Designing an antibody against a Thermococcus AsnC/Lrp protein

A surface of interspersed acidic, basic and aromatic side chains poses an awkward chemical problem. A binder must cover the nonpolar parts while compensating each charge that it takes out of water, and a good partner for one charge may repel its neighbor. Our target, an AsnC/Lrp transcription regulator ligand binding domain-containing protein from Thermococcus, offered such a surface, much of it helical. All structures and outcomes here were computed from models of the interface, and none was measured.

The target sequence: MKSILLIRGFRGCEKFIDYYLKIHSFPKEIFLVEGEYNIIAEIEYEDYESFKKLVSELCKLHEVSKITILNVKNLS

The starting antibody Fv: VH: EVQLQESGPGLAKPSQTLSLTCSVTGSSITSDYWNWIRKFPGNKLEYMGYISSSGSTYYNPSLKSQISITRDTSKNHYYLQLNSVTTEDTATYYCAREIITQMGLDVWGTGTTVTVSS VL: DIVLTQSPASLPVSLGQRATISCRASKSVTQNGTSFLHWYQQKPGQPPKPLIYLASKLASGVPARFSGSGSGTDFTLNIHPVEEEDAATYYCQHSFSAPETFGGGTKLEIK

Co-folded model of the target and the binder:
Amino acid sequence: MKSILLIRGFRGCEKFIDYYLKIHSFPKEIFLVEGEYNIIAEIEYEDYESFKKLVSELCKLHEVSKITILNVKNLS
Amino acid sequence: EVQLQESGPGLAKPSQTLSLTCSVTGSSITSDYWNWIRKFPGNKLEYMGYISSSGSTYYNPSLKSQISITRDTSKNHYYLQLNSVTTEDTATYYCAREIITQMGLDVWGTGTTVTVSS
Amino acid sequence: DIVLTQSPASLPVSLGQRATISCRASKSVTQNGTSFLHWYQQKPGQPPKPLIYLASKLASGVPARFSGSGSGTDFTLNIHPVEEEDAATYYCQHSFSAPETFGGGTKLEIK
Repeated sequence: MKSILLIRGFRGCEKFIDYYLKIHSFPKEIFLVEGEYNIIAEIEYEDYESFKKLVSELCKLHEVSKITILNVKNLS
Repeated sequence: EVQLQESGPGLAKPSQTLSLTCSVTGSSITSDYWNWIRKFPGNKLEYMGYISSSGSTYYNPSLKSQISITRDTSKNHYYLQLNSVTTEDTATYYCAREIITQMGLDVWGTGTTVTVSS
Repeated sequence: DIVLTQSPASLPVSLGQRATISCRASKSVTQNGTSFLHWYQQKPGQPPKPLIYLASKLASGVPARFSGSGSGTDFTLNIHPVEEEDAATYYCQHSFSAPETFGGGTKLEIK
């Protein structure tokens, strides 16, 4: 399963996002962007409950103001 | 083995711009986080800011109007620029690497002392 | 800004004894069981050397006589047994939020 997180946070928050993704061993790519959001994270996971737990932890960071989740659909 | 070495002027005058270089060997500055810290007379440490693996920067708000951190990935160097210095910027300046899974400063340069006086 | 207060400022200790250094944060630096607090050793004429990261984890090459503990706002660096080479200034630092800050330092002296 794959999801894209659109993250709005204060400058420097990408370091905490990077930390949490690495310690939870999620296969991911992180992009710094300009616009309404300043971080895009592409995350692969096997278990939806583990993914929900990660998103919950990220939402608790005081430097993160908004997270929007885009679930990637498989096209067949 | 990762090594960091600061270089720059030993002396600056008030109102000048201070420019320092951190030369990095043993690791690419396109990985991890690359920081500047300074130590004042009286042994107080101040965190100044970083440049990330992707080139994005963070600056301590207390320095935001003065500080700029840049890099040259082809030389594997990163730089500190501090504008409009005063005698209160007299310090030993350190560059340091931060490995994200540790969130701490795991390798430091040897430091370069800058005295700001008229 | 989170203020880190170290105590004592100066710590004389005899060889072979235990040295205990305190770092107190003005706000919790712990989230989800992880404490974003680090310890460094600095000897005169040298850069700081990492000792402990994430409150209790030993940095590479650091002897086991160094240990860190604590959570929330109260943290401790312990050195036991103290050896001659441990004469240095010790700093705590947090990376919990921007800006990161350092404690004021504790000078360990061998008496």

Binder residues carry HC or LC for the heavy or light chain, and unprefixed residues belong to the target. Numbering is sequential along each chain. At the outset, HC Glu98 and LC Glu100 formed salt bridges with target Lys15, while HC Ile100 and HC Met103 lay against that lysine and Tyr19.

The first mutant, LC Ser97Arg, changed a CDR-L3 serine that rested on target His62. It was predicted to be neutral. Arginine still touched His62, while a few other light-chain contacts disappeared, and the starting sequence remained the working design.

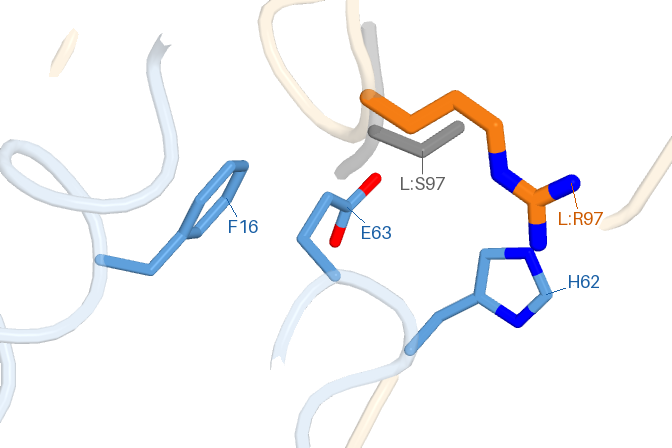
LC Ser97Arg is shown near target Phe16, His62 and Glu63, with the old side chain gray, the new one orange and target residues blue. These views use one predicted model apiece and draw its polar contacts as dashes; a bond that most other predictions lack is treated as absent in the text.

HC Tyr33His + HC Tyr50His + LC Phe96Trp replaced two tyrosines that flanked Lys15 and hydrogen-bonded to Asp18 and Glu14, respectively, and a phenylalanine touching His62. This mutant greatly underperformed in silico and was dropped. It could not be placed reliably on the target. The shorter histidines may have missed the two acids, although no mutation was tested separately.

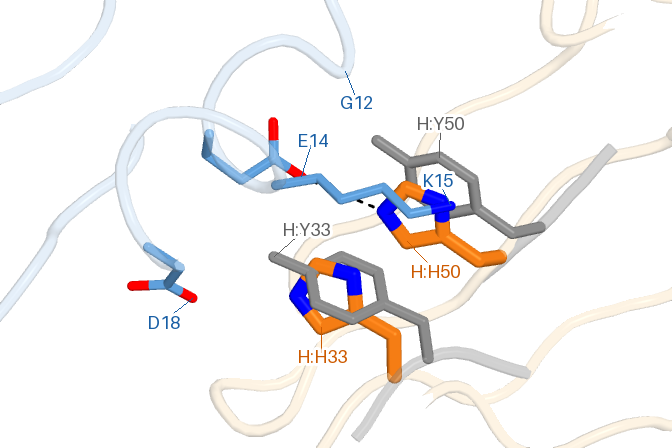
HC Tyr33His + HC Tyr50His is shown with target Gly12, Glu14, Lys15 and Asp18.

HC Ser54Arg altered a CDR-H2 serine that only grazed Leu32. The mutation was predicted to strengthen binding and entered the working design. Arginine formed salt bridges with Glu14 and Asp18 and lay against the strand residues Ile30 and Leu32. Its length probably let it serve both an acidic pair and a nonpolar patch largely beyond serine's reach.

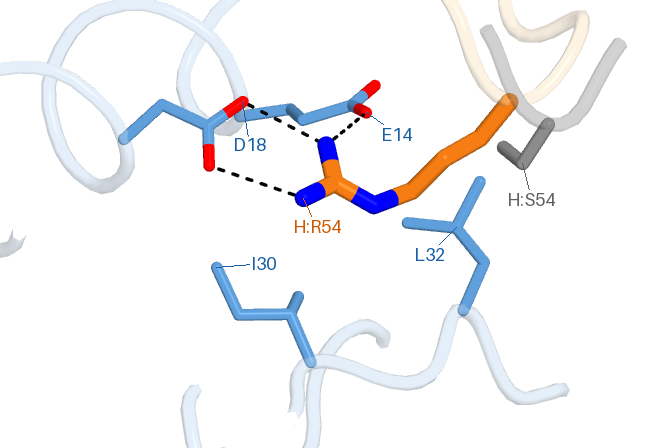
HC Ser54Arg is shown with target Glu14, Asp18, Ile30 and Leu32.

LC Ser95Tyr enlarged a CDR-L3 residue in marginal contact with Phe16. It was predicted to be strongly deleterious and was discarded. Tyrosine reached Lys15, but the hydrogen bonds from HC Thr57 to Arg11 and from the LC Ala98 backbone to Glu63 vanished. Losses on both chains suggested that the ring had shifted the whole fit.

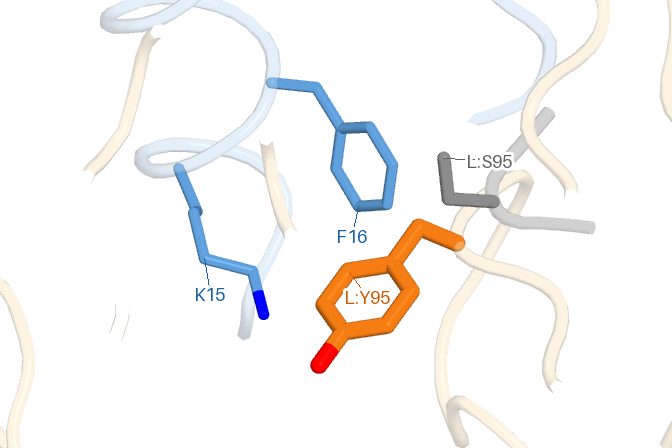
LC Ser95Tyr appears beside target Lys15 and Phe16.

In CDR-L1, LC Asn32Phe replaced an asparagine lying against Glu57. Predicted binding was essentially unchanged, so asparagine stayed. The ring touched Tyr20, Glu57 and Lys60, and LC Gln31 gained a hydrogen bond to the Lys60 backbone. Why this broader contact brought no benefit was unclear.

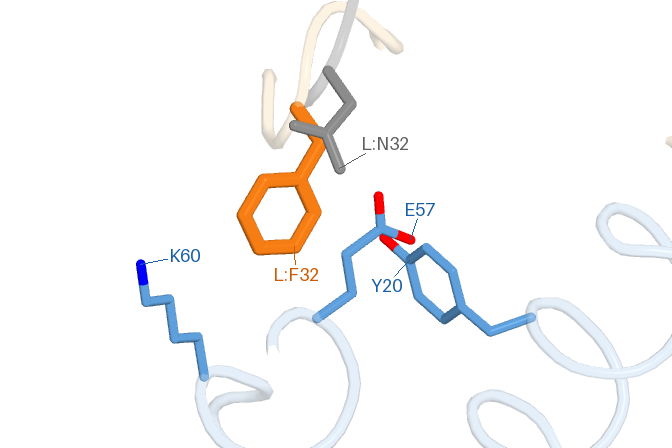
LC Asn32Phe appears with target Tyr20, Glu57 and Lys60.

HC Arg54His + HC Ile100Glu + LC Asn32Lys changed the arginine bridging Glu14 and Asp18, a CDR-H3 isoleucine covering Lys15, Asp18, Tyr19 and Lys22, and the asparagine at Glu57. The combination was predicted to weaken binding sharply and was rejected. Histidine kept only Leu32, and lysine moved to His24. Glutamate paired with Lys22 but sat near the like-charged Asp18. Lost salt bridges, lost nonpolar cover and repulsion could all have contributed.

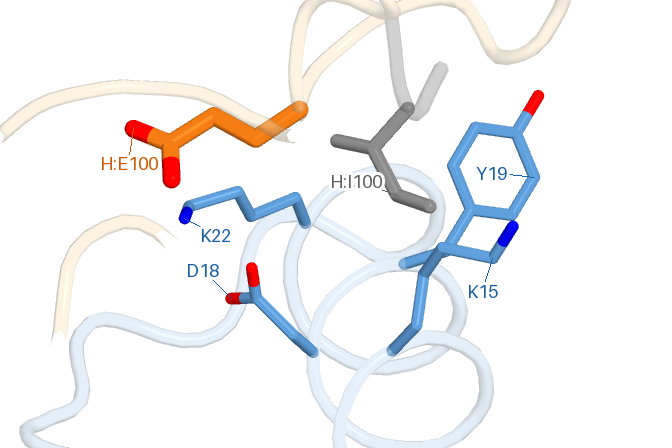
HC Ile100Glu is drawn with target Lys15, Asp18, Tyr19 and Lys22.

HC Thr57Ala removed a threonine that made both backbone and side-chain hydrogen bonds with Arg11. The mutant matched the working design in silico and was not adopted. Alanine had no persistent target contact, suggesting that those bonds offered little over bonds to water.

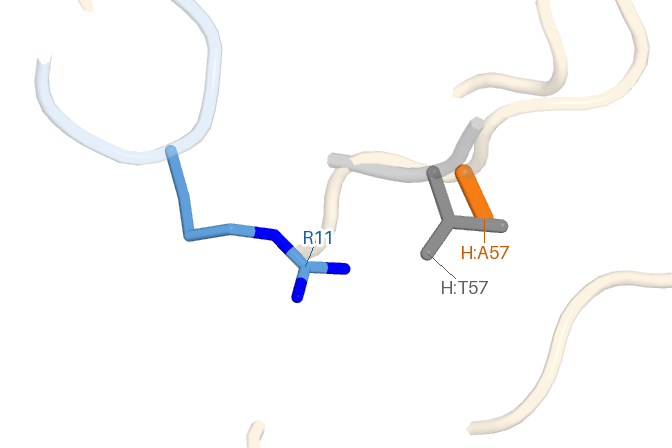
HC Thr57Ala is drawn beside target Arg11.

HC Ser56Arg + LC Leu54Met + LC Phe96Leu exchanged a serine hydrogen-bonded to Glu14 and two residues that by then only brushed Tyr19 and Phe16, respectively. Together they were predicted to be neutral, and none was kept. Arginine traded the hydrogen bond for contact with Leu32, methionine settled on Tyr19, and leucine stayed peripheral. Small gains and losses may have cancelled.

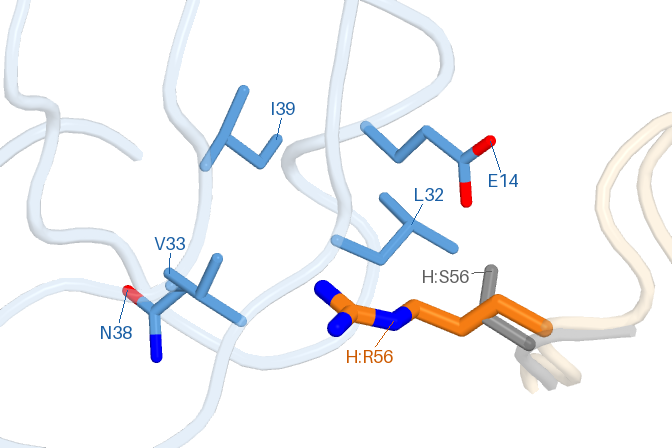
HC Ser56Arg is shown with target Glu14, Leu32, Val33, Asn38 and Ile39.

HC Tyr50Trp + LC Asn32Phe + LC Phe96Ala changed the tyrosine against Lys15, the asparagine against Glu57 and the phenylalanine skimming Phe16. This mutant outperformed the working design in silico and replaced it. Tryptophan spread over Gly12, Glu14 and Lys15, the new phenylalanine again met Tyr20, Glu57 and Lys60, and alanine hardly reached Phe16, which LC Ala98 now contacted. Since LC Asn32Phe alone had been neutral, the gain probably involved the broader indole, the room left by alanine, or cooperation among the mutations.

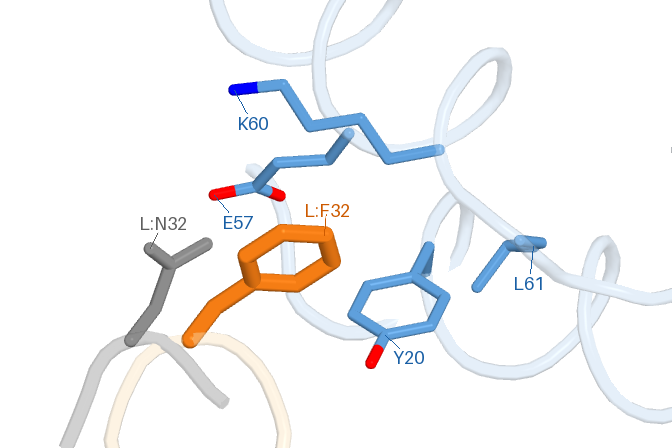
LC Asn32Phe is shown with target Tyr20, Glu57, Lys60 and Leu61.

LC Phe32Ile + LC Ser97Gly replaced that new ring on Tyr20, Glu57 and Lys60, along with a serine at the fringe of Phe16 and Glu63. Computed binding held level, and the working design stood. Isoleucine lost Tyr20 but kept the other two, while LC Gln31 switched its hydrogen bonding from Tyr20 to the His62 backbone and Glu63. This edge seemed to allow alternative arrangements.

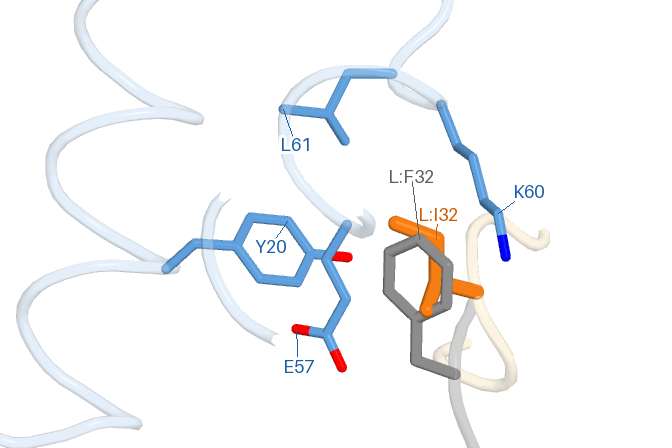
LC Phe32Ile appears with target Tyr20, Glu57, Lys60 and Leu61.

HC Tyr58Phe took the hydroxyl from a ring resting on Arg11 and Gly12. It was predicted to be neutral and was not carried forward. Phenylalanine preserved both contacts, so the hydroxyl appeared dispensable.

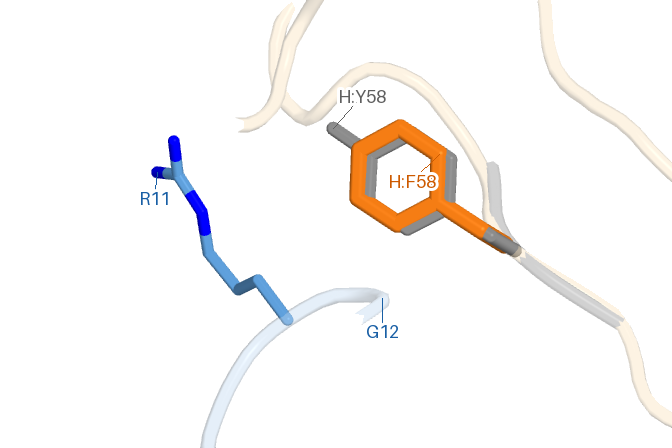
HC Tyr58Phe appears beside target Arg11 and Gly12.

HC Tyr33Glu + HC Ser56Leu + HC Tyr58Ile altered the tyrosine on Lys15 and Asp18, the serine bonded to Glu14, and the ring over Arg11 and Gly12. The mutant underperformed severely in silico and was set aside. No dependable binding geometry emerged. Placing a carboxylate near Asp18 while removing two rings was a plausible cause, but the effects could not be separated.

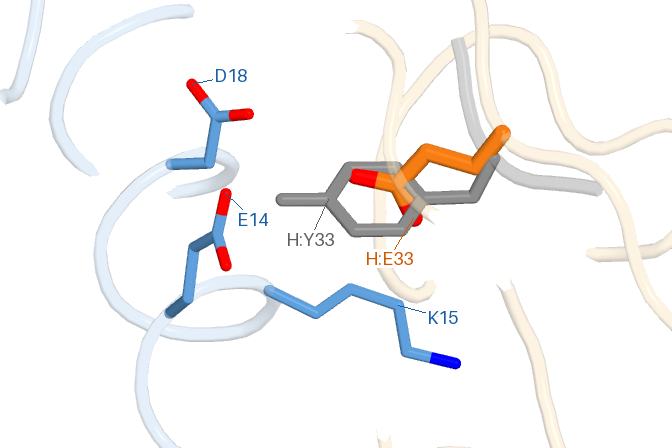
HC Tyr33Glu is overlaid on the earlier design's pose, with target Glu14, Lys15 and Asp18.

HC Ser56Thr + LC Phe36Leu changed the same serine at Glu14 and a CDR-L1 phenylalanine against Tyr19. The pair was predicted to weaken binding and was dropped. Threonine kept the hydrogen bond and added Leu32, and leucine still touched Tyr19, although HC Tyr33 lost its packing against Asp18. The contacts explained little, but leucine may have been a poorer partner for Tyr19 than an aromatic ring.

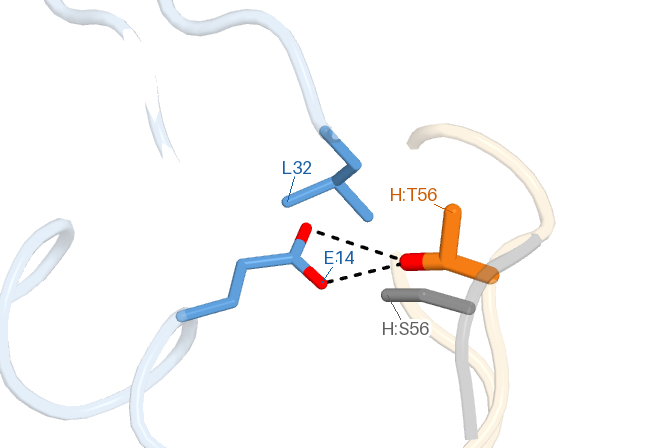
HC Ser56Thr is drawn with target Glu14 and Leu32.

HC Ser56Asp + LC Pro99Arg again replaced the serine bonded to Glu14, now together with a CDR-L3 proline that had no stable target contact. This pair was predicted to be beneficial, and both joined the working design. Aspartate formed a salt bridge with Arg11 and touched Leu32, despite lying near the like-charged Glu14, and HC Tyr33 gained a hydrogen bond to the Lys15 backbone. The salt bridge may have outweighed the repulsion. The new arginine found no lasting partner on the target, but it could have acted by reshaping its loop.

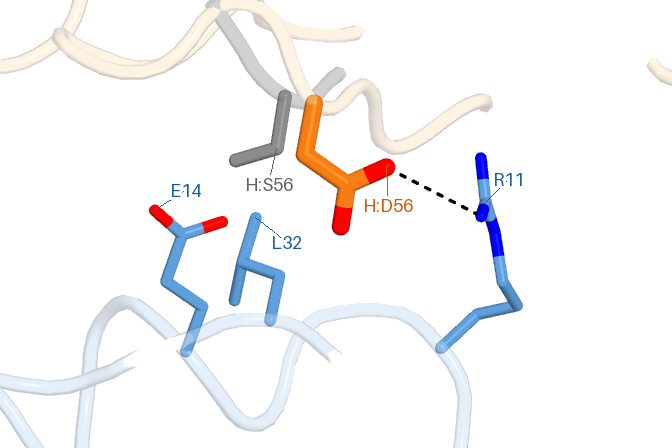
HC Ser56Asp is drawn with target Arg11, Glu14 and Leu32.

HC Thr57Val + LC Ser97Ala removed hydroxyls from the threonine bonded to Arg11 and the serine bordering Phe16 and Glu63. The mutant neither outperformed nor underperformed in silico and was not retained. Valine lost regular contact with the target and alanine remained marginal, again suggesting that threonine's hydrogen bonds mattered little.

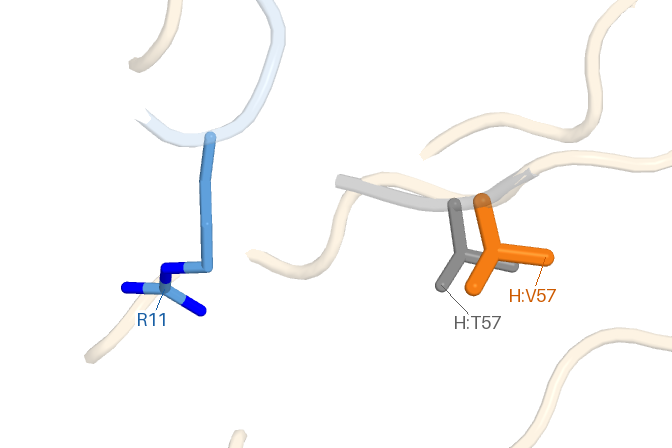
HC Thr57Val is shown beside target Arg11.

The best design overall therefore carried HC Tyr50Trp + HC Ser54Arg + HC Ser56Asp + LC Asn32Phe + LC Phe96Ala + LC Pro99Arg. It far outperformed the starting antibody in silico, and its interface was modelled with confidence.

The final sequence: VH: EVQLQESGPGLAKPSQTLSLTCSVTGSSITSDYWNWIRKFPGNKLEYMGWISSRGDTYYNPSLKSQISITRDTSKNHYYLQLNSVTTEDTATYYCAREIITQMGLDVWGTGTTVTVSS VL: DIVLTQSPASLPVSLGQRATISCRASKSVTQFGTSFLHWYQQKPGQPPKPLIYLASKLASGVPARFSGSGSGTDFTLNIHPVEEEDAATYYCQHSASARETFGGGTKLEIK

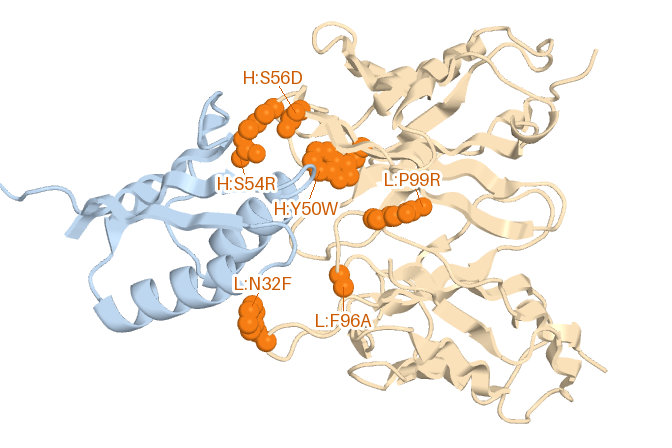
The whole final complex is shown with the target pale blue, the binder pale orange and side chains that differ from the start as orange spheres.

What, then, did this target want from a binder? The predictions favored an interface centered on target Lys15, with glutamates at HC 98 and LC 100 pairing with its charge and HC Tyr33 and HC Trp50 lying alongside. Nonpolar HC Ile100 and HC Met103 and aromatic LC Phe36 covered nearby Tyr19, although the glutamates and methionine were never varied. The clearest single gain came from arginine at HC 54, reaching Glu14, Asp18 and the adjacent strand. Aspartate at HC 56 facing Arg11, tryptophan at HC 50 and phenylalanine at LC 32 were favored only within combinations, while HC 57, LC 97 and the hydroxyl of HC Tyr58 tolerated change.

The predictions argued against a bulky ring at LC 95. With less certainty, because the mutations came in groups, they also argued against acids near Asp18 at HC 33 or HC 100, and against giving up the arginine at HC 54 or the large aromatic side chains at HC 33, HC 50 and LC 36.